A phenylalanine in a loop between helices sits at the centre of this site on a mobile element protein from Arcobacter sp. The binder is a helical minibinder of 89 residues. All structures and binding effects described here are computed predictions and may be mistaken.

Target sequence: MSKKINLIQHDTLEAWHKKIELIKDNGHKLKMLVIEKILANPNISAKEVQTTFFISPRTMYNWIKQYNDNGLEGLTAKNPKGRGSGKGNKKVDDEVYLALKKAIADNPTKKWTGKVKQAYIKEKFNIEVTEQSIAYRMKKI

Starting design: MSRRRFRRILRRFLRAVRRIARRILKENPGLEIFAAQLENFIDDMEQGEKHLDILRDKVEQLEEEDDDDPDVKEFIRIARDFLDEVENA

Predicted complex (target, then binder):
Amino acid sequence: MSKKINLIQHDTLEAWHKKIELIKDNGHKLKMLVIEKILANPNISAKEVQTTFFISPRTMYNWIKQYNDNGLEGLTAKNPKGRGSGKGNKKVDDEVYLALKKAIADNPTKKWTGKVKQAYIKEKFNIEVTEQSIAYRMKKI
Amino acid sequence: MSRRRFRRILRRFLRAVRRIARRILKENPGLEIFAAQLENFIDDMEQGEKHLDILRDKVEQLEEEDDDDPDVKEFIRIARDFLDEVENA
Repeated sequence: MSKKINLIQHDTLEAWHKKIELIKDNGHKLKMLVIEKILANPNISAKEVQTTFFISPRTMYNWIKQYNDNGLEGLTAKNPKGRGSGKGNKKVDDEVYLALKKAIADNPTKKWTGKVKQAYIKEKFNIEVTEQSIAYRMKKI
Repeated sequence: MSRRRFRRILRRFLRAVRRIARRILKENPGLEIFAAQLENFIDDMEQGEKHLDILRDKVEQLEEEDDDDPDVKEFIRIARDFLDEVENA
């Protein structure tokens, strides 16, 4: 009987690798490497994660919860209970939404519902975003 | 072992670990993640986490890897000294 880690996948492994390369803060990078190991090895035991990364059980489950709740923003928030939410909330590149904006302009007779926009982003970028996130971000670009 | 003696030994050990982590960040850029692990370990132990089993397992892992880096070797040495002090008292 093994302890299971319940990780909610917000990112593909490939996208996560690229994000790790861009992070300069070593503490944040350590957290991201823990998540990477679990994404790459979904059946990894909690003990193996704790030894490999030299972290306590409490720290490990806190980082997993932070990632599950808010992805990269959750892991890197100065206030893990969400006080810094919103201002650092660009975990999907503006490029994705600019591409959607161009696709809409190029196909003006197509009915672009929120679900159609989601499907476009999933198909072209392999990223899952909510309809609300799309609406919010499209206003800001 | 008394609670006061353990805390004195632990504080001495954690100061040495912090010194290693700071030196790595200054002078050993290939080990920056190891330094972050050391800093997190210090934080965990200061919060009262039971980390000794994980410390023992990590030291064994580092010894098996047989890393020649002097900062890694120093960590192994001080960690083994600490474990010996707390387990033999």

Binder helices 2, 3 and 4 surround that phenylalanine, target F54. Each step makes one or two replacements in the binder and is compared with the working design, the best obtained so far.

Step 1 is A36F/N40E, in helix 2, where A36 rests against target N26 and L30, and N40 against target W63. In summary, the prediction is a large setback. No reliable bound arrangement emerges. The ring may be too bulky or the new charge unwelcome, but the two cannot be separated.

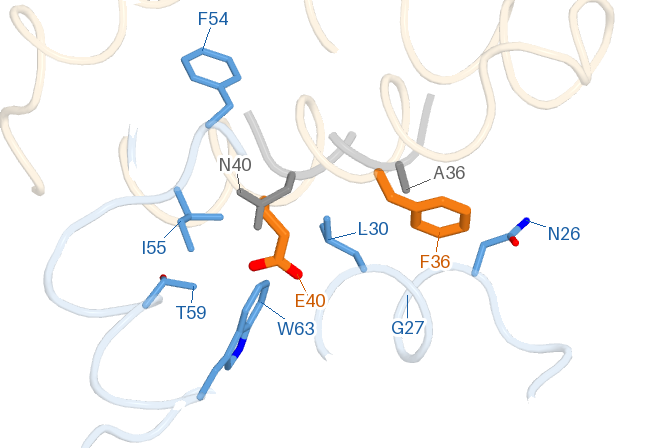
A36F/N40E near target N26, L30 and W63, with old side chains in gray, new ones in orange and target residues in blue. In every panel, a dashed line is a polar contact in that particular model; the text follows the consensus of the predictions, so the two can differ.

Step 2 is E49D/K58I. Loop residue E49 touches target S56 and pairs with target R58; K58, in helix 3, touches target F54 and hydrogen-bonds to the target backbone at T52. If we introduce both, we expect looser binding. D49 keeps the salt bridge and gains a hydrogen bond to target S56, while I58 loses the backbone bond. Binder F34 reaches target F54, but binder F41, I54 and L55 leave it, suggesting disturbed packing.

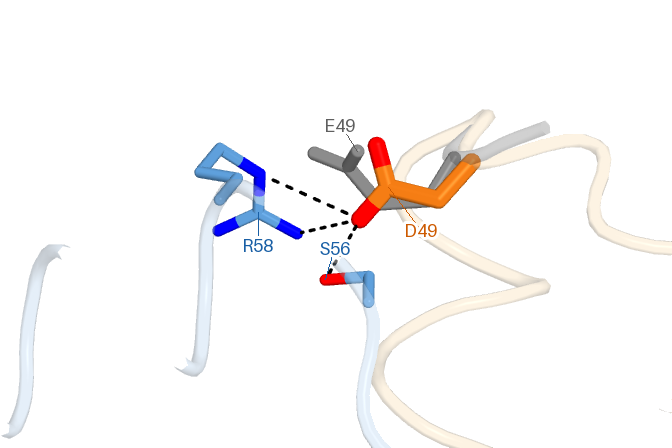
E49D beside target S56 and R58.

Step 3 combines the same lysine replacement with one at D57, the helix 3 partner of target K47. The change is D57N/K58I, and the predicted hold on the target is much looser. The salt bridge and backbone bond disappear, and binder F41, L55 and F75 lose target F54. K58I has now twice accompanied a disrupted cluster, though never alone.

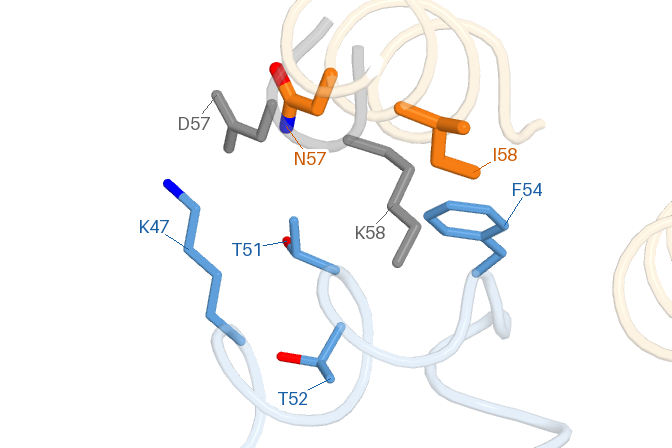
D57N/K58I near target K47, T52 and F54.

Step 4, D57A, changes only the aspartate paired with target K47. This variant is predicted to lose affinity. Alanine touches target T51, which apparently does not make up for the missing charge pair.

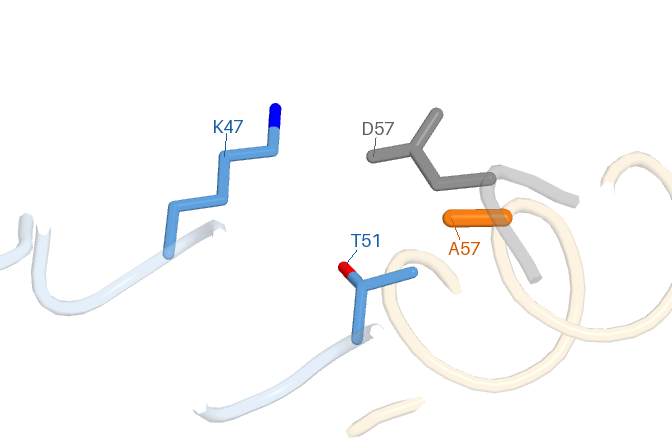
D57A beside target K47 and T51.

Step 5 is Q37H, at a helix 2 position lying against target L30, F53 and F54. In this variant, the modelled association is far weaker than in the working design. No dependable placement is found; a rigid, polar ring may fit this hydrophobic patch less well than a flexible chain.

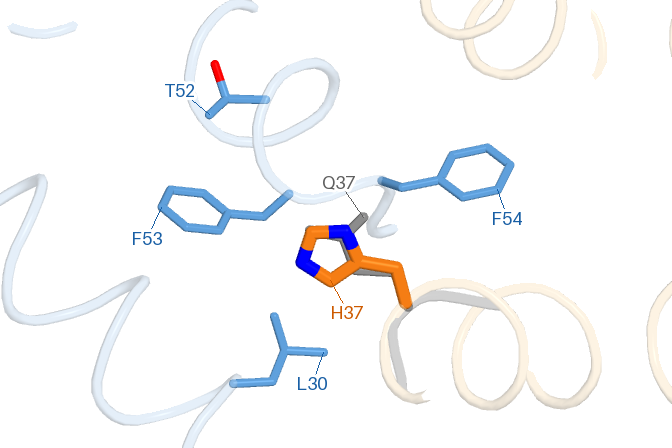
Q37H, overlaid on the earlier pose, beside target L30, F53 and F54.

Step 6 is Q47D, at a helix 2 residue that grazes target R58. The prediction amounts to a neutral change. Aspartate only brushes target G84, consistent with a peripheral position, and is not retained.

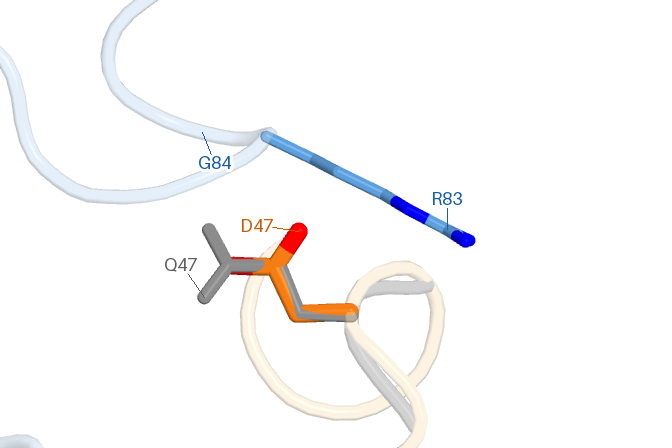
Q47D near target R83 and G84, with the old binder overlaid on the new pose.

Step 7, F41L, replaces a helix 2 ring that lies against target F54. With it, we expect much looser binding. Leucine still reaches the same residue, so the loss probably reflects the value of a larger, aromatic surface.

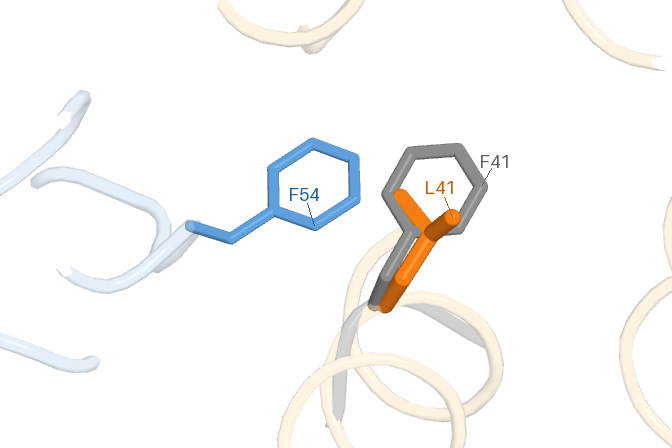
F41L beside target F54.

Step 8 is L25R/D53N. L25, in helix 1, skims target N26, and D53, in helix 3, has no lasting target contact. The computed effect is a looser hold. Neither new residue engages the target, and binder I33 gains target N26, so the contacts do not explain the loss.

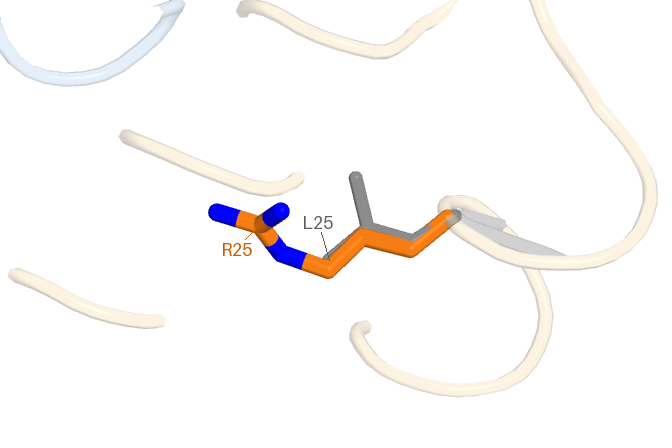
L25R, with the old binder overlaid on the new pose and no target residue close enough to draw.

Step 9, V72K, alters a helix 4 residue that does not engage the target. The variant is expected to keep roughly the affinity of the working design. Lysine also stays clear of the interface, and is not adopted.

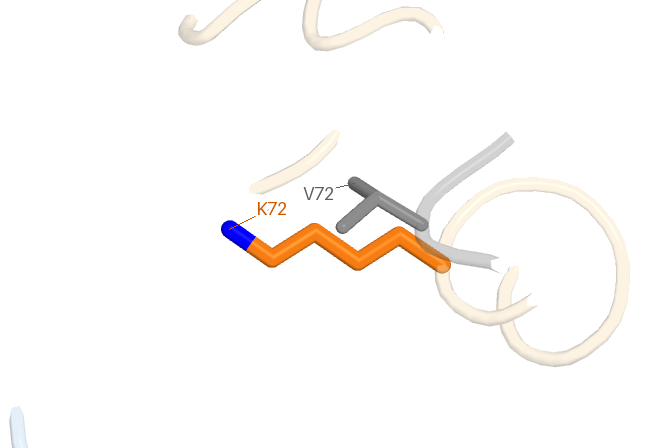
V72K, with no target residue close enough to draw.

Step 10, E49R/D53L, replaces the glutamate paired with target R58 and the uninvolved aspartate. The modelled association is about as strong as in the working design, which stays unchanged. R49 brings like charge near target R58 but hydrogen-bonds to target T59, while L53 makes no steady contact. Binder D44 loses a backbone bond, binder H51 gains one, and binder I54 reaches target I55. These exchanges may offset one another.

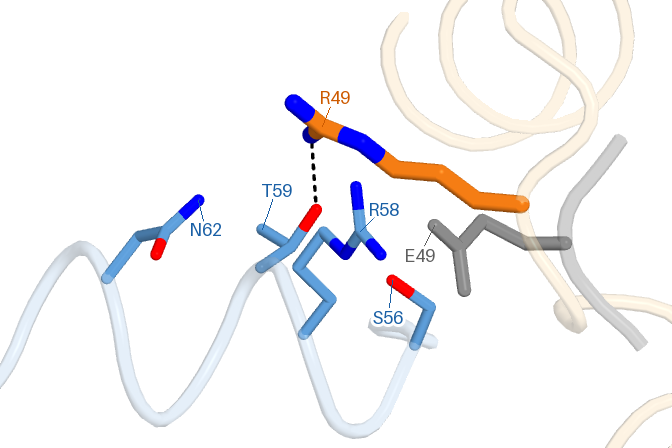
E49R beside target S56, R58 and T59.

Step 11 is A36I/F41I, at the alanine against target N26 and L30 and the ring against target F54. The predicted result is a large setback. I36 trades target L30 for G27, I41 touches target F54 and I55, and binder D44 loses its backbone bond to target S56. Removing the ring could be enough, as in step 7, although added bulk at position 36 may contribute.

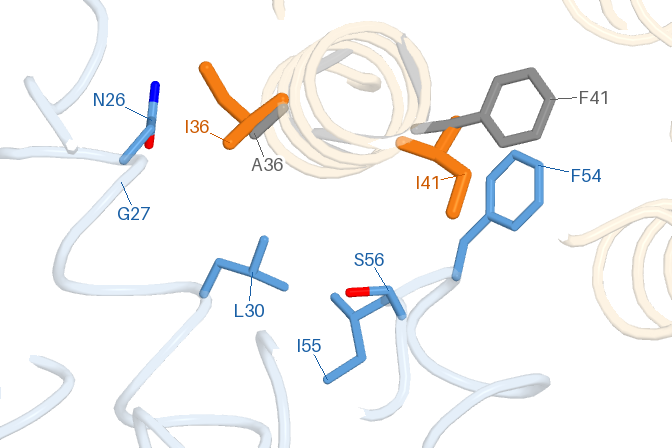
A36I/F41I near target N26, G27, F54 and I55, with the old binder overlaid on the new pose.

Step 12 is L55R/K58E, at two helix 3 residues that touch target F54. On introducing them, we expect far looser binding. The model finds no convincing complex. Arginine in place of a hydrophobic contact is a plausible cause, as is the charge reversal.

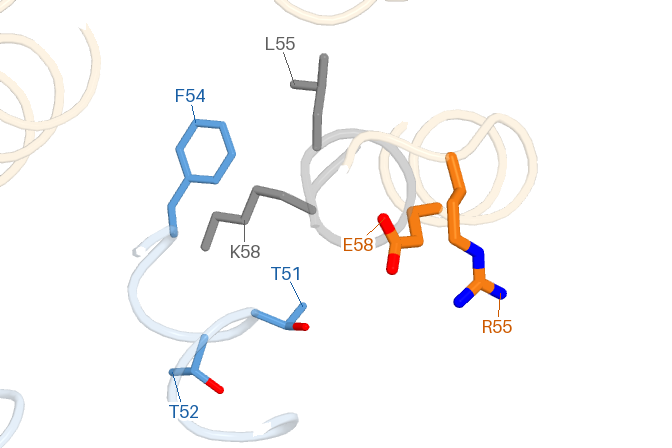
L55R/K58E, overlaid on the earlier pose, near target T52 and F54.

Step 13 is H51M, at a loop residue touching target S56. The predicted hold becomes tighter. Methionine spans target F54, I55 and S56, and its flexible, nonpolar chain likely extends the hydrophobic cluster. H51M enters the working design.

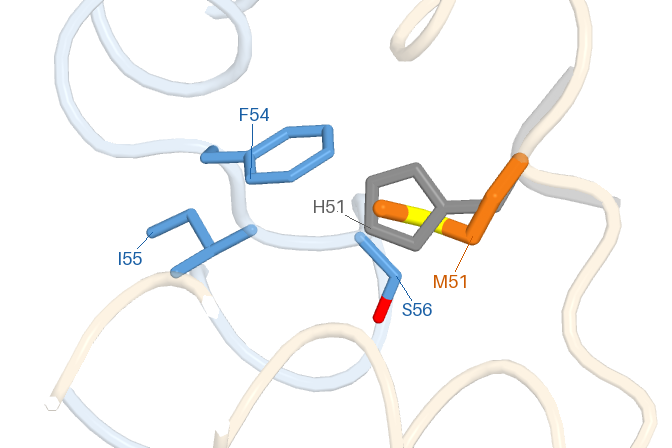
H51M beside target F54, I55 and S56.

Step 14 is I54R/L55M, in helix 3. Both original residues touch target F54, and I54 also meets target Q50. The variant is predicted to lose affinity. M55 keeps its contact, but R54 leaves target F54 while hydrogen-bonding to target Q50, and binder Q37 also loses the ring. The polar gain seems a poor exchange for that packing.

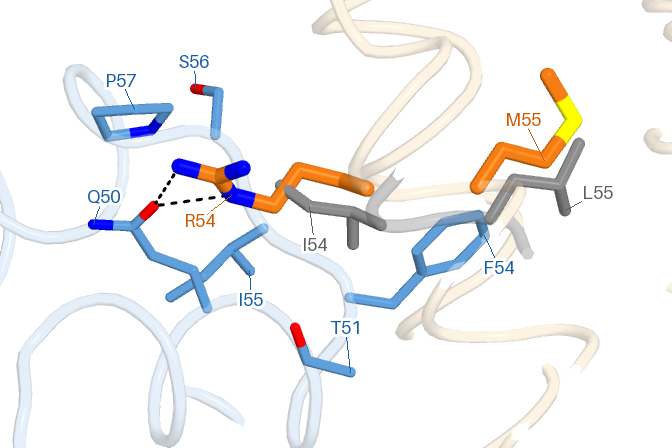
I54R/L55M near target Q50 and F54.

Step 15, A36Q/E49W, replaces the alanine against target N26 and L30 and the glutamate against target S56 and R58. The computed association is weaker than in the working design. Q36 keeps its neighbours and adds a backbone hydrogen bond to target G27, whereas W49 merely rests on target R58. Crowding or the lost salt bridge could be responsible, though step 10 tolerated losing that bridge.

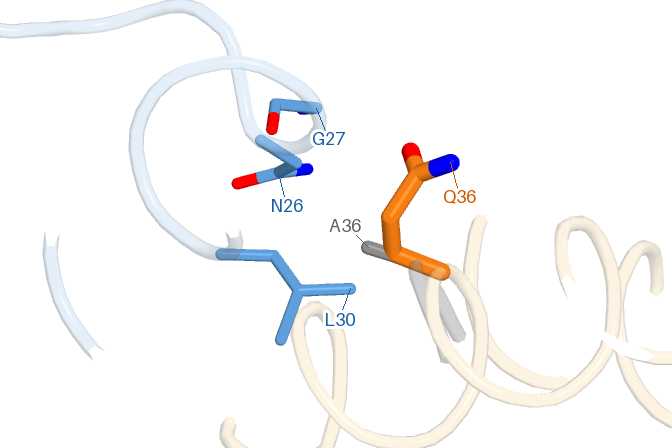
A36Q beside target N26, G27 and L30.

Step 16 is Q37M/E49D, at the glutamine on target L30, F53 and F54 and the glutamate paired with target R58. Overall, the prediction is an improvement. M37 covers the same patch with a less polar chain, and D49 keeps the salt bridge while hydrogen-bonding to target S56. Binder D44 now also pairs with target R58, and binder Q47 rests against it. Better burial and a richer polar network may both help; neither replacement is tested alone. Both join the working design.

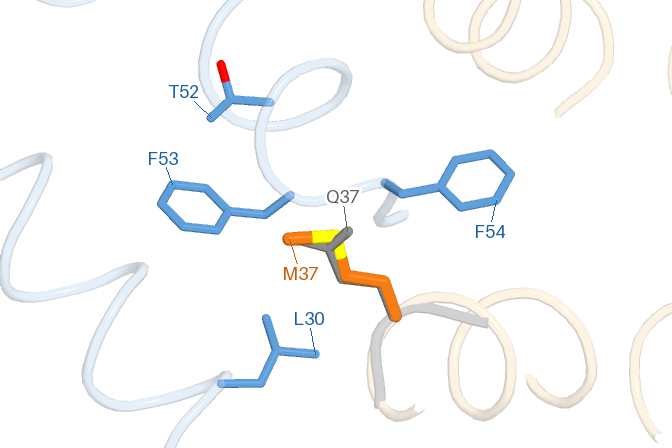
Q37M beside target L30, F53 and F54.

Step 17 is L38I/K58F. L38, in helix 2, and K58 both touch target F54, and K58 bonds to the target backbone at T51 and T52. With this pair, we expect steady binding. I38 loses its contact, while F58 gives up the hydrogen bonds but stays on target F54. Aromatic packing may compensate, so those bonds appear dispensable here. The pair is not kept.

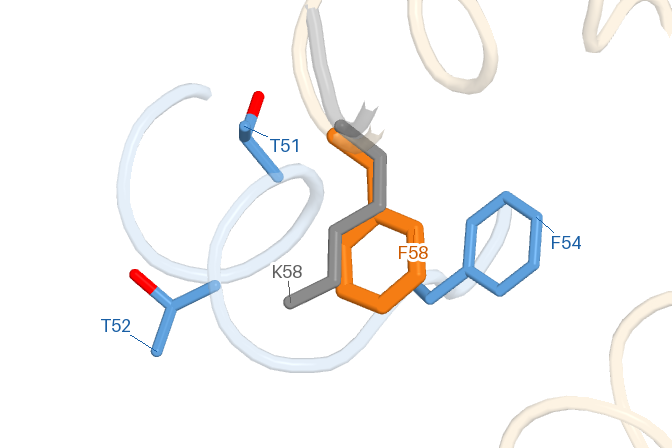
K58F beside target T51, T52 and F54.

Step 18 is D44F/Q61H. D44, in helix 2, hydrogen-bonds to target S56 and T59 and pairs with target R58; Q61, in helix 3, scarcely reaches target T51 and T52. The predicted hold is much looser. F44 lies on target I55, S56 and T59 without those polar bonds, H61 remains marginal, and binder A36, N40 and Q47 each lose a contact. Loss of the aspartate's network is the likelier cause.

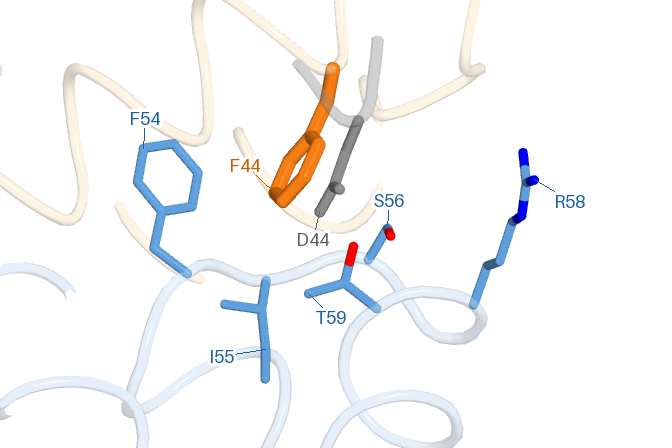
D44F beside target I55, S56, R58 and T59.

The best design overall carries Q37M/E49D/H51M. It is predicted to bind far better than the starting design, with a confidently modelled interface.

Final design: MSRRRFRRILRRFLRAVRRIARRILKENPGLEIFAAMLENFIDDMEQGDKMLDILRDKVEQLEEEDDDDPDVKEFIRIARDFLDEVENA

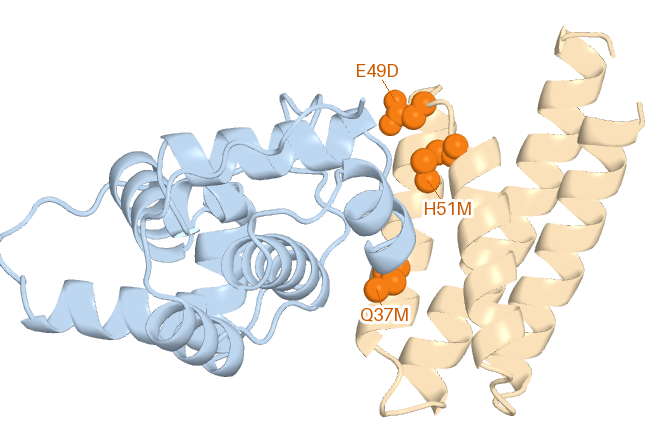
The final complex, with the target in pale blue, the binder in pale orange and the side chains that differ from the start as orange spheres.

The predictions favor a hydrophobic enclosure for target F54, with an aromatic ring at binder position 41, methionine at 51, and nonpolar chains at 54 and 55, supported by binder L38 and F75. At binder position 37, a flexible chain such as methionine suits target L30, F53 and F54. Around this core they favor acidic side chains: binder D44 and D49 facing target S56 and R58, and binder D57 facing target K47, although position 49 allows some variety.

The predictions argue against histidine at binder position 37, an aliphatic residue at 41 and removal of the charge at 57. With less certainty, because these replacements came in pairs, they also disfavor enlarging binder A36, placing arginine at 54 or 55, using isoleucine or glutamate at 58, and exchanging binder D44 for a hydrophobic ring.